The target is a zinc ribbon domain-containing protein from Gorillibacterium.

Target sequence: MMTSEMTICQSCAMPLTTPETFGTNADGSKNEEYCTYCMQDGIFLDDCSMEKQIEDCIPHVSNNNPYPDAGAARTAMHEIFPKLKRWSKER

Starting binder: MKKKLKKALLKILIKLDDRIAKTSSDPPSDSMSLAMMFLDIFFSKTKEERLEKIAEFIKNIEKFKESDKEHYEIMLDFLKSAKEIVEKSN

The predicted pose of the binder on its target:
Amino acid sequence: MMTSEMTICQSCAMPLTTPETFGTNADGSKNEEYCTYCMQDGIFLDDCSMEKQIEDCIPHVSNNNPYPDAGAARTAMHEIFPKLKRWSKER
Amino acid sequence: MKKKLKKALLKILIKLDDRIAKTSSDPPSDSMSLAMMFLDIFFSKTKEERLEKIAEFIKNIEKFKESDKEHYEIMLDFLKSAKEIVEKSN
Repeated sequence: MMTSEMTICQSCAMPLTTPETFGTNADGSKNEEYCTYCMQDGIFLDDCSMEKQIEDCIPHVSNNNPYPDAGAARTAMHEIFPKLKRWSKER
Repeated sequence: MKKKLKKALLKILIKLDDRIAKTSSDPPSDSMSLAMMFLDIFFSKTKEERLEKIAEFIKNIEKFKESDKEHYEIMLDFLKSAKEIVEKSN
């Protein structure tokens, strides 16, 4: 059974539901805020803008999965991604 | 703050993401698709907007009914459960 606590990757929205989906910190431990596709060894694999992250994610959710096209996916992500930790605050 | 709505939707997401991991040919894409539906519904401003988005998603995923029945059923299970939760929310 998966753990009862679940989070969403704070960079790309991927669900963090199993140890295999968690990213890794610099010391090799699991990162519970970012997924394996976004963070390894405490480093973002793509040091990019929110806009580039959105463009990279669009193909995964276009073609009615669930957005009808890239434009609809882009609009939704521009509303949602600013609410994720990586994109929501100036450091 | 909609803590009860978030928790209820997340419980469904967790269960169905487990099915994606066991059945999908492209688990990262399908997991992100499920999560985007959750986030889009949760961050909507009104109950009416949430229900409209759920209906639109149900229409959009119908293309998978013939081409990827397992994926269609997972997405539909989420959306039907989400609809019930949203209908009961205040």

The structures and the effect of each mutation are inferred from computer predictions, not measured.

What does p.Met36Leu + p.Phe43Val do to the starting binder? Predicted affinity is lower. In the binder's second helix, Leu36 keeps the target's Met77 but trades its Tyr67 for Val61, while the smaller Val43 still meets target Lys83. Binder Met32 also leaves target His60. The shorter side chains may fill this surface less well.

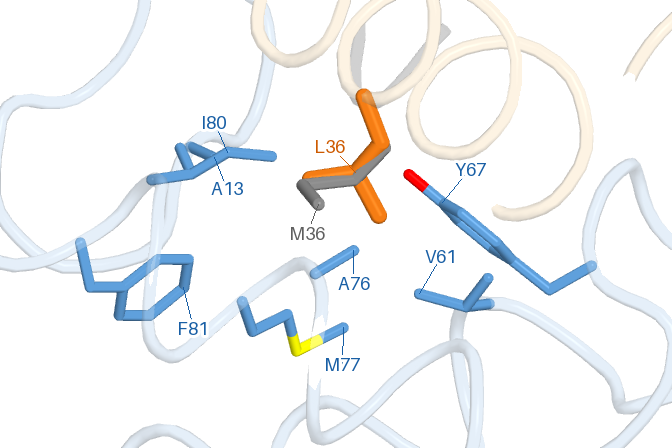
Here p.Met36Leu is shown with the old side chain in gray, the new in orange, and target residues including Val61, Tyr67 and Met77 in blue. Each close-up shows one of several predicted models, with close polar atoms joined by dashes; only those that persist from model to model count as bonds in the text.

How does p.Met32Arg + p.Ala35Leu fare in the same helix? It ranks worse. Met32 lies against the target's Cys57, His60 and Val61, whereas arginine keeps only His60. Leu35 adds target Ala13, but hydrogen bonds to target Thr17 and His60 disappear elsewhere. A charged group plausibly suits methionine's largely nonpolar niche poorly.

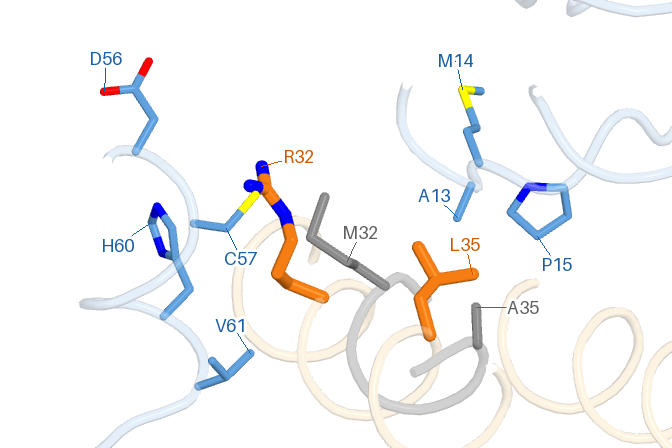
The mutations p.Met32Arg + p.Ala35Leu are shown with target Ala13, Pro15, Cys57, His60 and Val61.

What about p.Met36Phe + p.Phe57Leu? This pair is predicted to weaken binding. Phe36 reaches the target's Ala13, Ile80 and Phe81, and Leu57, in the binder's third helix, retains target Pro66. Both positions, however, give up target Tyr67, which may matter more than the added contacts.

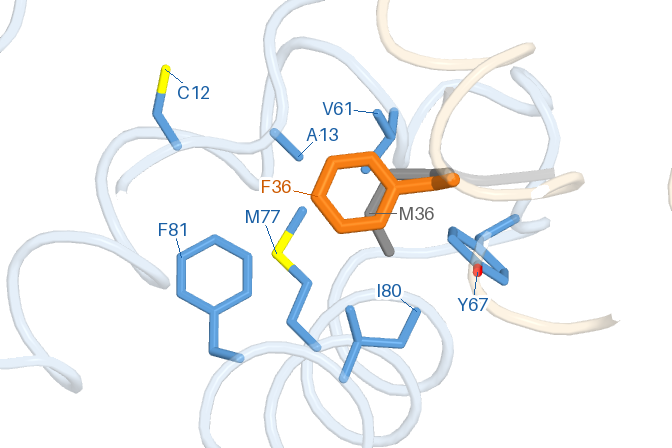
This view shows p.Met36Phe among target Ala13, Tyr67, Met77, Ile80 and Phe81.

Does p.Phe43Trp + p.Ile61Phe change the picture? It ranks about the same, so the starting binder stays. Trp43 extends from target Lys83 onto Ile80 and Leu84, and Phe61 settles against target Asn65 and Pro66 where isoleucine made little contact. Binder Phe64 loses target Asn65. Covering more surface brings no evident gain here.

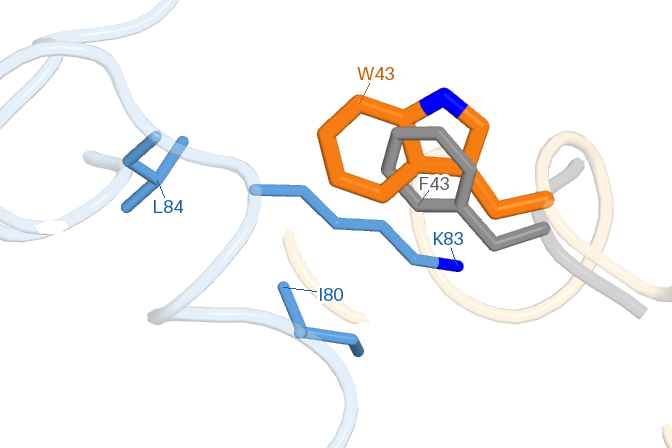
Target Ile80, Lys83 and Leu84 are drawn around p.Phe43Trp.

What happens with p.Asn60Arg + p.Lys63Leu in the third helix? The pair is predicted to be harmless, but is not kept. Hydrogen bonds to target Asn63 and the backbone of target Pro66 vanish, while both positions still touch target Asn64. Arg60 now lies along the target's Tyr67 and Pro68, perhaps making up the difference.

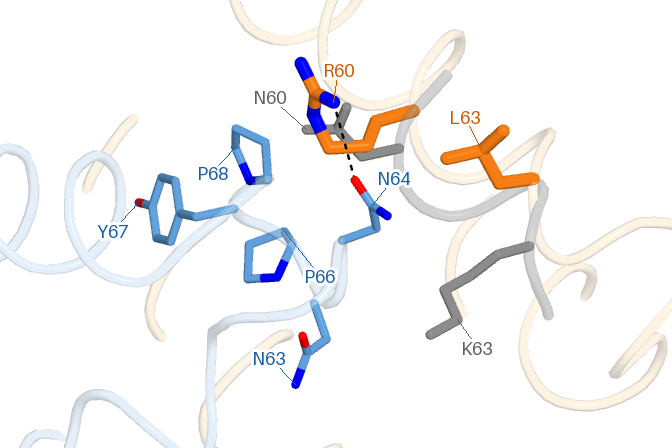
The pair p.Asn60Arg + p.Lys63Leu appears beside target Asn63, Asn64, Pro66, Tyr67 and Pro68.

Where does p.Ser29Thr + p.Leu39Val land? It ranks worse than the starting binder. Thr29 preserves serine's hydrogen bond to target His60, and Val39, like leucine, touches target Ile80. Binder Asp30 loses its hydrogen bond to target Asn65. Both new side chains branch close to the backbone, which may sit poorly in the second helix.

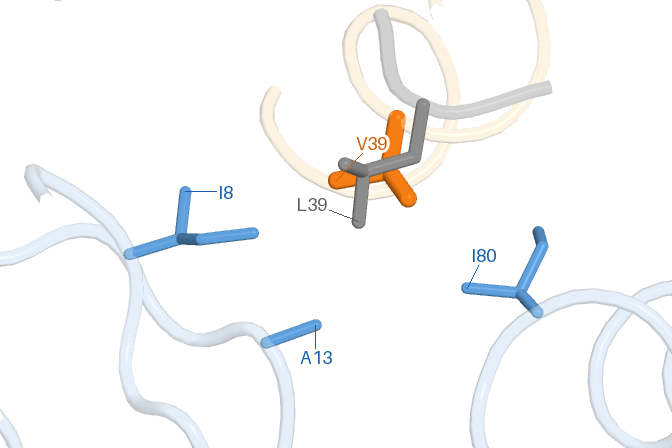
A close-up shows p.Leu39Val with target Ile8, Ala13 and Ile80.

And p.Asp18Glu + p.Leu39Ile? This mutant is predicted to be harmful. Position 18, in the first helix, has no consistent target contact with either side chain. Ile39 adds the target's Ile8 and Ala13, but the bond from binder Asp30 to target Asn65 goes again. Leucine's shape may count for more than extra neighbors.

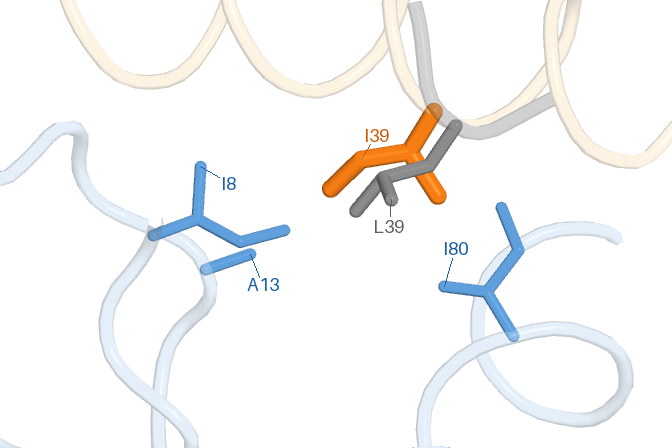
Here p.Leu39Ile is drawn with target Ile8, Ala13 and Ile80.

What comes of p.Leu10Tyr + p.Ile14Ala in the first helix? Predicted affinity is about unchanged, and neither mutation is carried forward. Leu10 only grazes target Met6, whereas tyrosine rests on target Thr7 and hydrogen-bonds to it. Ala14 gives up isoleucine's contact with target Met6, so gain and loss may cancel.

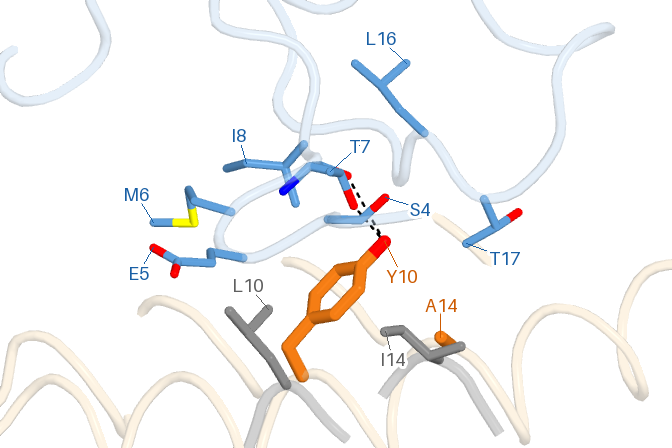
This view places p.Leu10Tyr + p.Ile14Ala near target Met6, Thr7 and Thr17.

How about p.Leu10Ile + p.Asp18Glu? It ranks level with the starting binder, which remains the best design so far. Position 10 still just brushes target Met6, and Glu18 finds no steady partner. Since Glu18 is tolerated here, Ile39 is the likelier cause of the earlier drop.

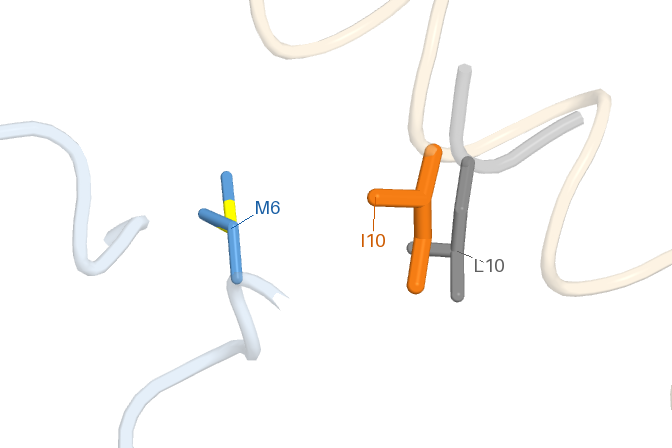
The mutation p.Leu10Ile is shown next to target Met6.

What is the effect of p.Leu13Tyr + p.Pro28Val? Predicted affinity is higher, and this becomes the best design so far. In the first helix, Leu13 touches target Met6, while Tyr13 instead meets the target's Ile8 and Pro15 and hydrogen-bonds to its Ala13 backbone. A ring with a hydroxyl may suit that mix of nonpolar side chains and exposed backbone. Val28 loses proline's faint target contacts but could help indirectly. Binder Asp30's bond to target Asn65 is lost here too, so that loss alone is a weak explanation for earlier drops.

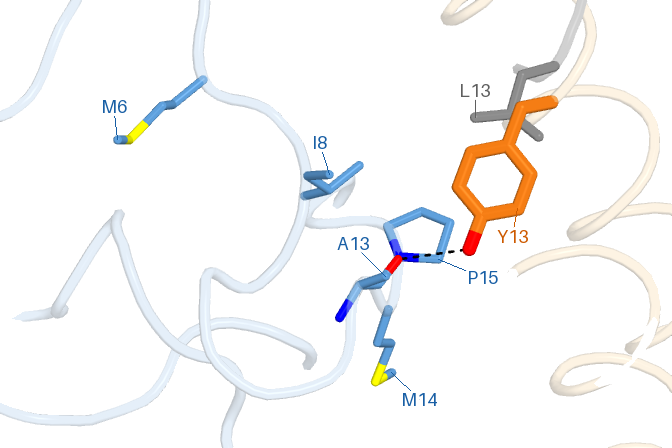
Target Met6, Ile8, Ala13 and Pro15 are drawn around p.Leu13Tyr.

With those two in place, what does p.Asp17Ile + p.Ser31Thr do? It is predicted to strengthen binding, and both mutations join the best design so far. Ile17 replaces a charged side chain against target Pro15, and Thr31 reaches that same ring where serine had no steady contact. More nonpolar surroundings probably suit the proline, though neither mutation is tested alone. Binder Leu10, Ala21 and Val28 gain target Met1, Thr17 and Met14, respectively, while binder Tyr13 loses its recent contacts.

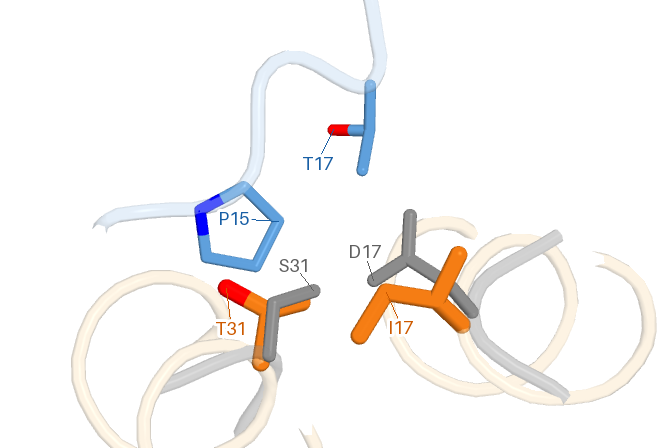
The pair p.Asp17Ile + p.Ser31Thr is shown with target Pro15 and Thr17, the old binder laid onto the new pose.

How does adding p.Lys53His + p.Lys63Thr compare? It makes little predicted difference and is left behind. Position 53 has no stable target contact before or after. Thr63 swaps lysine's hydrogen bond to the target's Asn63 backbone for one to its Asn64, apparently an even trade.

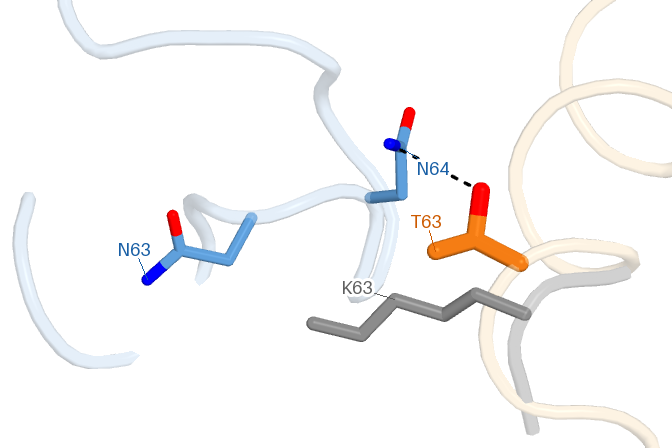
Here p.Lys63Thr sits beside target Asn63 and Asn64.

What follows from p.Asp40Tyr + p.Lys63Glu? Predicted affinity is far lower. Tyr40 lies against the target's Tyr67, Ala76 and Ile80 but lacks aspartate's hydrogen bond to that Tyr67. Glu63 bonds to target Asn64, as threonine did. Position 63 has tolerated other changes, which casts suspicion on Tyr40, although reversing the charge at 63 could also contribute.

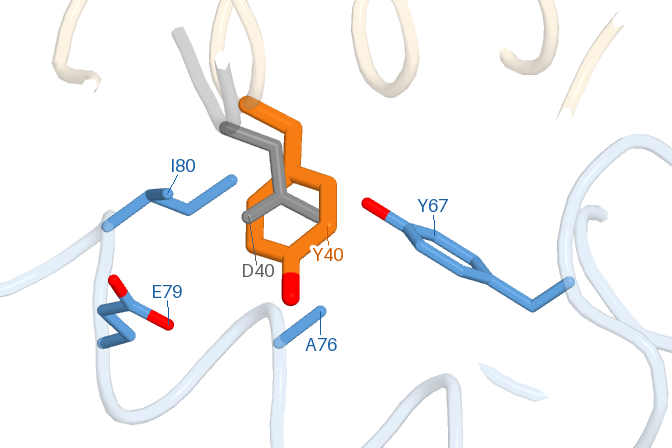
A close-up shows p.Asp40Tyr with target Tyr67, Ala76, Glu79 and Ile80.

How does the binder respond to p.Ala21Arg + p.Phe42Met? The mutant ranks worse. Arg21 loses alanine's contact with target Thr17, and Met42 only skims target Ile8 where phenylalanine rested on the target's Met1 and Met6. The binder also shifts on the target, making the cause hard to place.

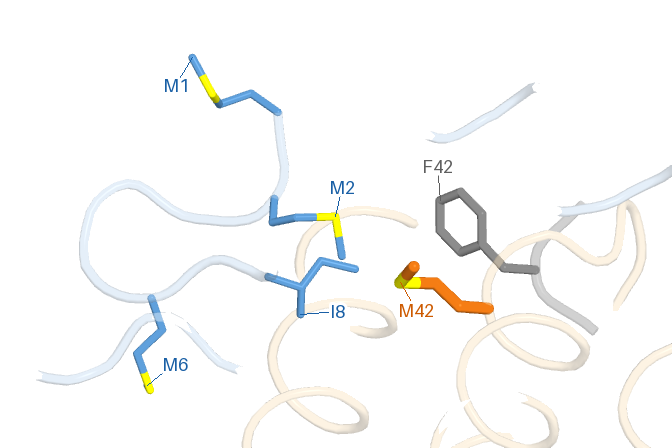
The mutation p.Phe42Met is drawn with target Met1, Met2, Met6 and Ile8.

What of p.Val28Thr + p.Met75Val? It is predicted to weaken binding. Thr28 still touches target Met14, though with a more polar side chain, and Val75, in the fourth helix, loses methionine's slight contact with target Asn65 and Pro66. Binder Ser29 also drops its hydrogen bond to target His60. These changes point to no single cause.

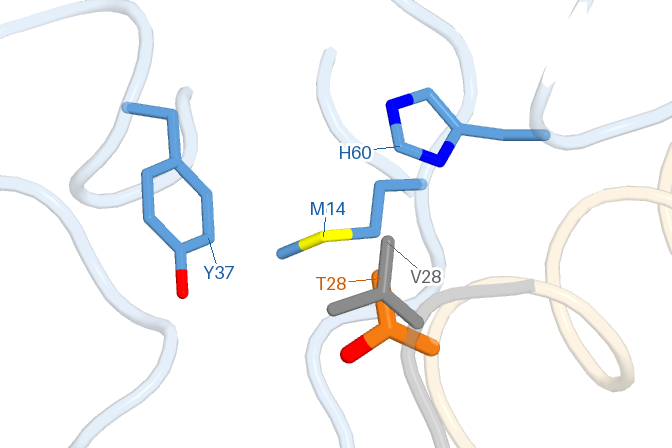
This view shows p.Val28Thr with target Met14, Tyr37 and His60.

Where does p.Leu39Glu + p.Phe57Glu rank? Far worse than the best design so far. The original Leu39 covers target Ile8 and Ile80, and Phe57 covers target Pro66 and Tyr67. The mutant cannot be placed reliably, so its contacts are unknown, but burying negative charges against those nonpolar patches would probably be costly.

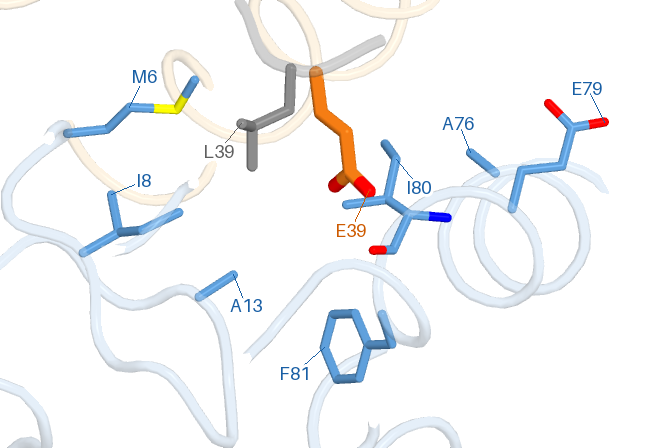
Here p.Leu39Glu is laid onto the earlier design's pose, near target Ile8, Ala13, Glu79 and Ile80.

The best design overall carries p.Leu13Tyr + p.Asp17Ile + p.Pro28Val + p.Ser31Thr. It ranks far better than the starting binder, and its interface is predicted with confidence.

Final binder: MKKKLKKALLKIYIKLIDRIAKTSSDPVSDTMSLAMMFLDIFFSKTKEERLEKIAEFIKNIEKFKESDKEHYEIMLDFLKSAKEIVEKSN

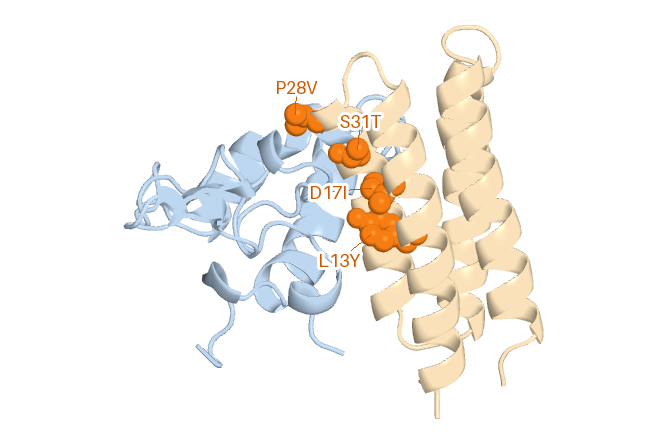
The whole final complex has the target in pale blue and the binder in pale orange, with side chains that differ from the start as orange spheres.

The predictions favor a binder whose second helix lays a nonpolar face across the target: Met32 against target Met14, Cys57 and His60, Met36 against target Tyr67 and Met77, and Leu39 between target Ile8 and Ile80. Binder Phe42 and Phe43 extend that face, and Phe57 covers target Pro66 and Tyr67. They also favor uncharged side chains around target Pro15, as with binder Ile17 and Thr31, and the pairing of binder Tyr13 with Val28, although the tyrosine's final role is unclear.

Polar binder residues complete the modelled interface, with Ser29 bonding to target His60, Asp40 to target Tyr67, and Asp30, Ser33 and His71 to target Asn65. Binder positions 10 and 63 show some latitude. Because the mutations come in pairs, the warnings are inferences, but the predictions argue against charges at binder positions 32, 39 and 57, valine or isoleucine at 39, and replacements at 36, 40 or 57 that give up their existing hold on the target's Tyr67.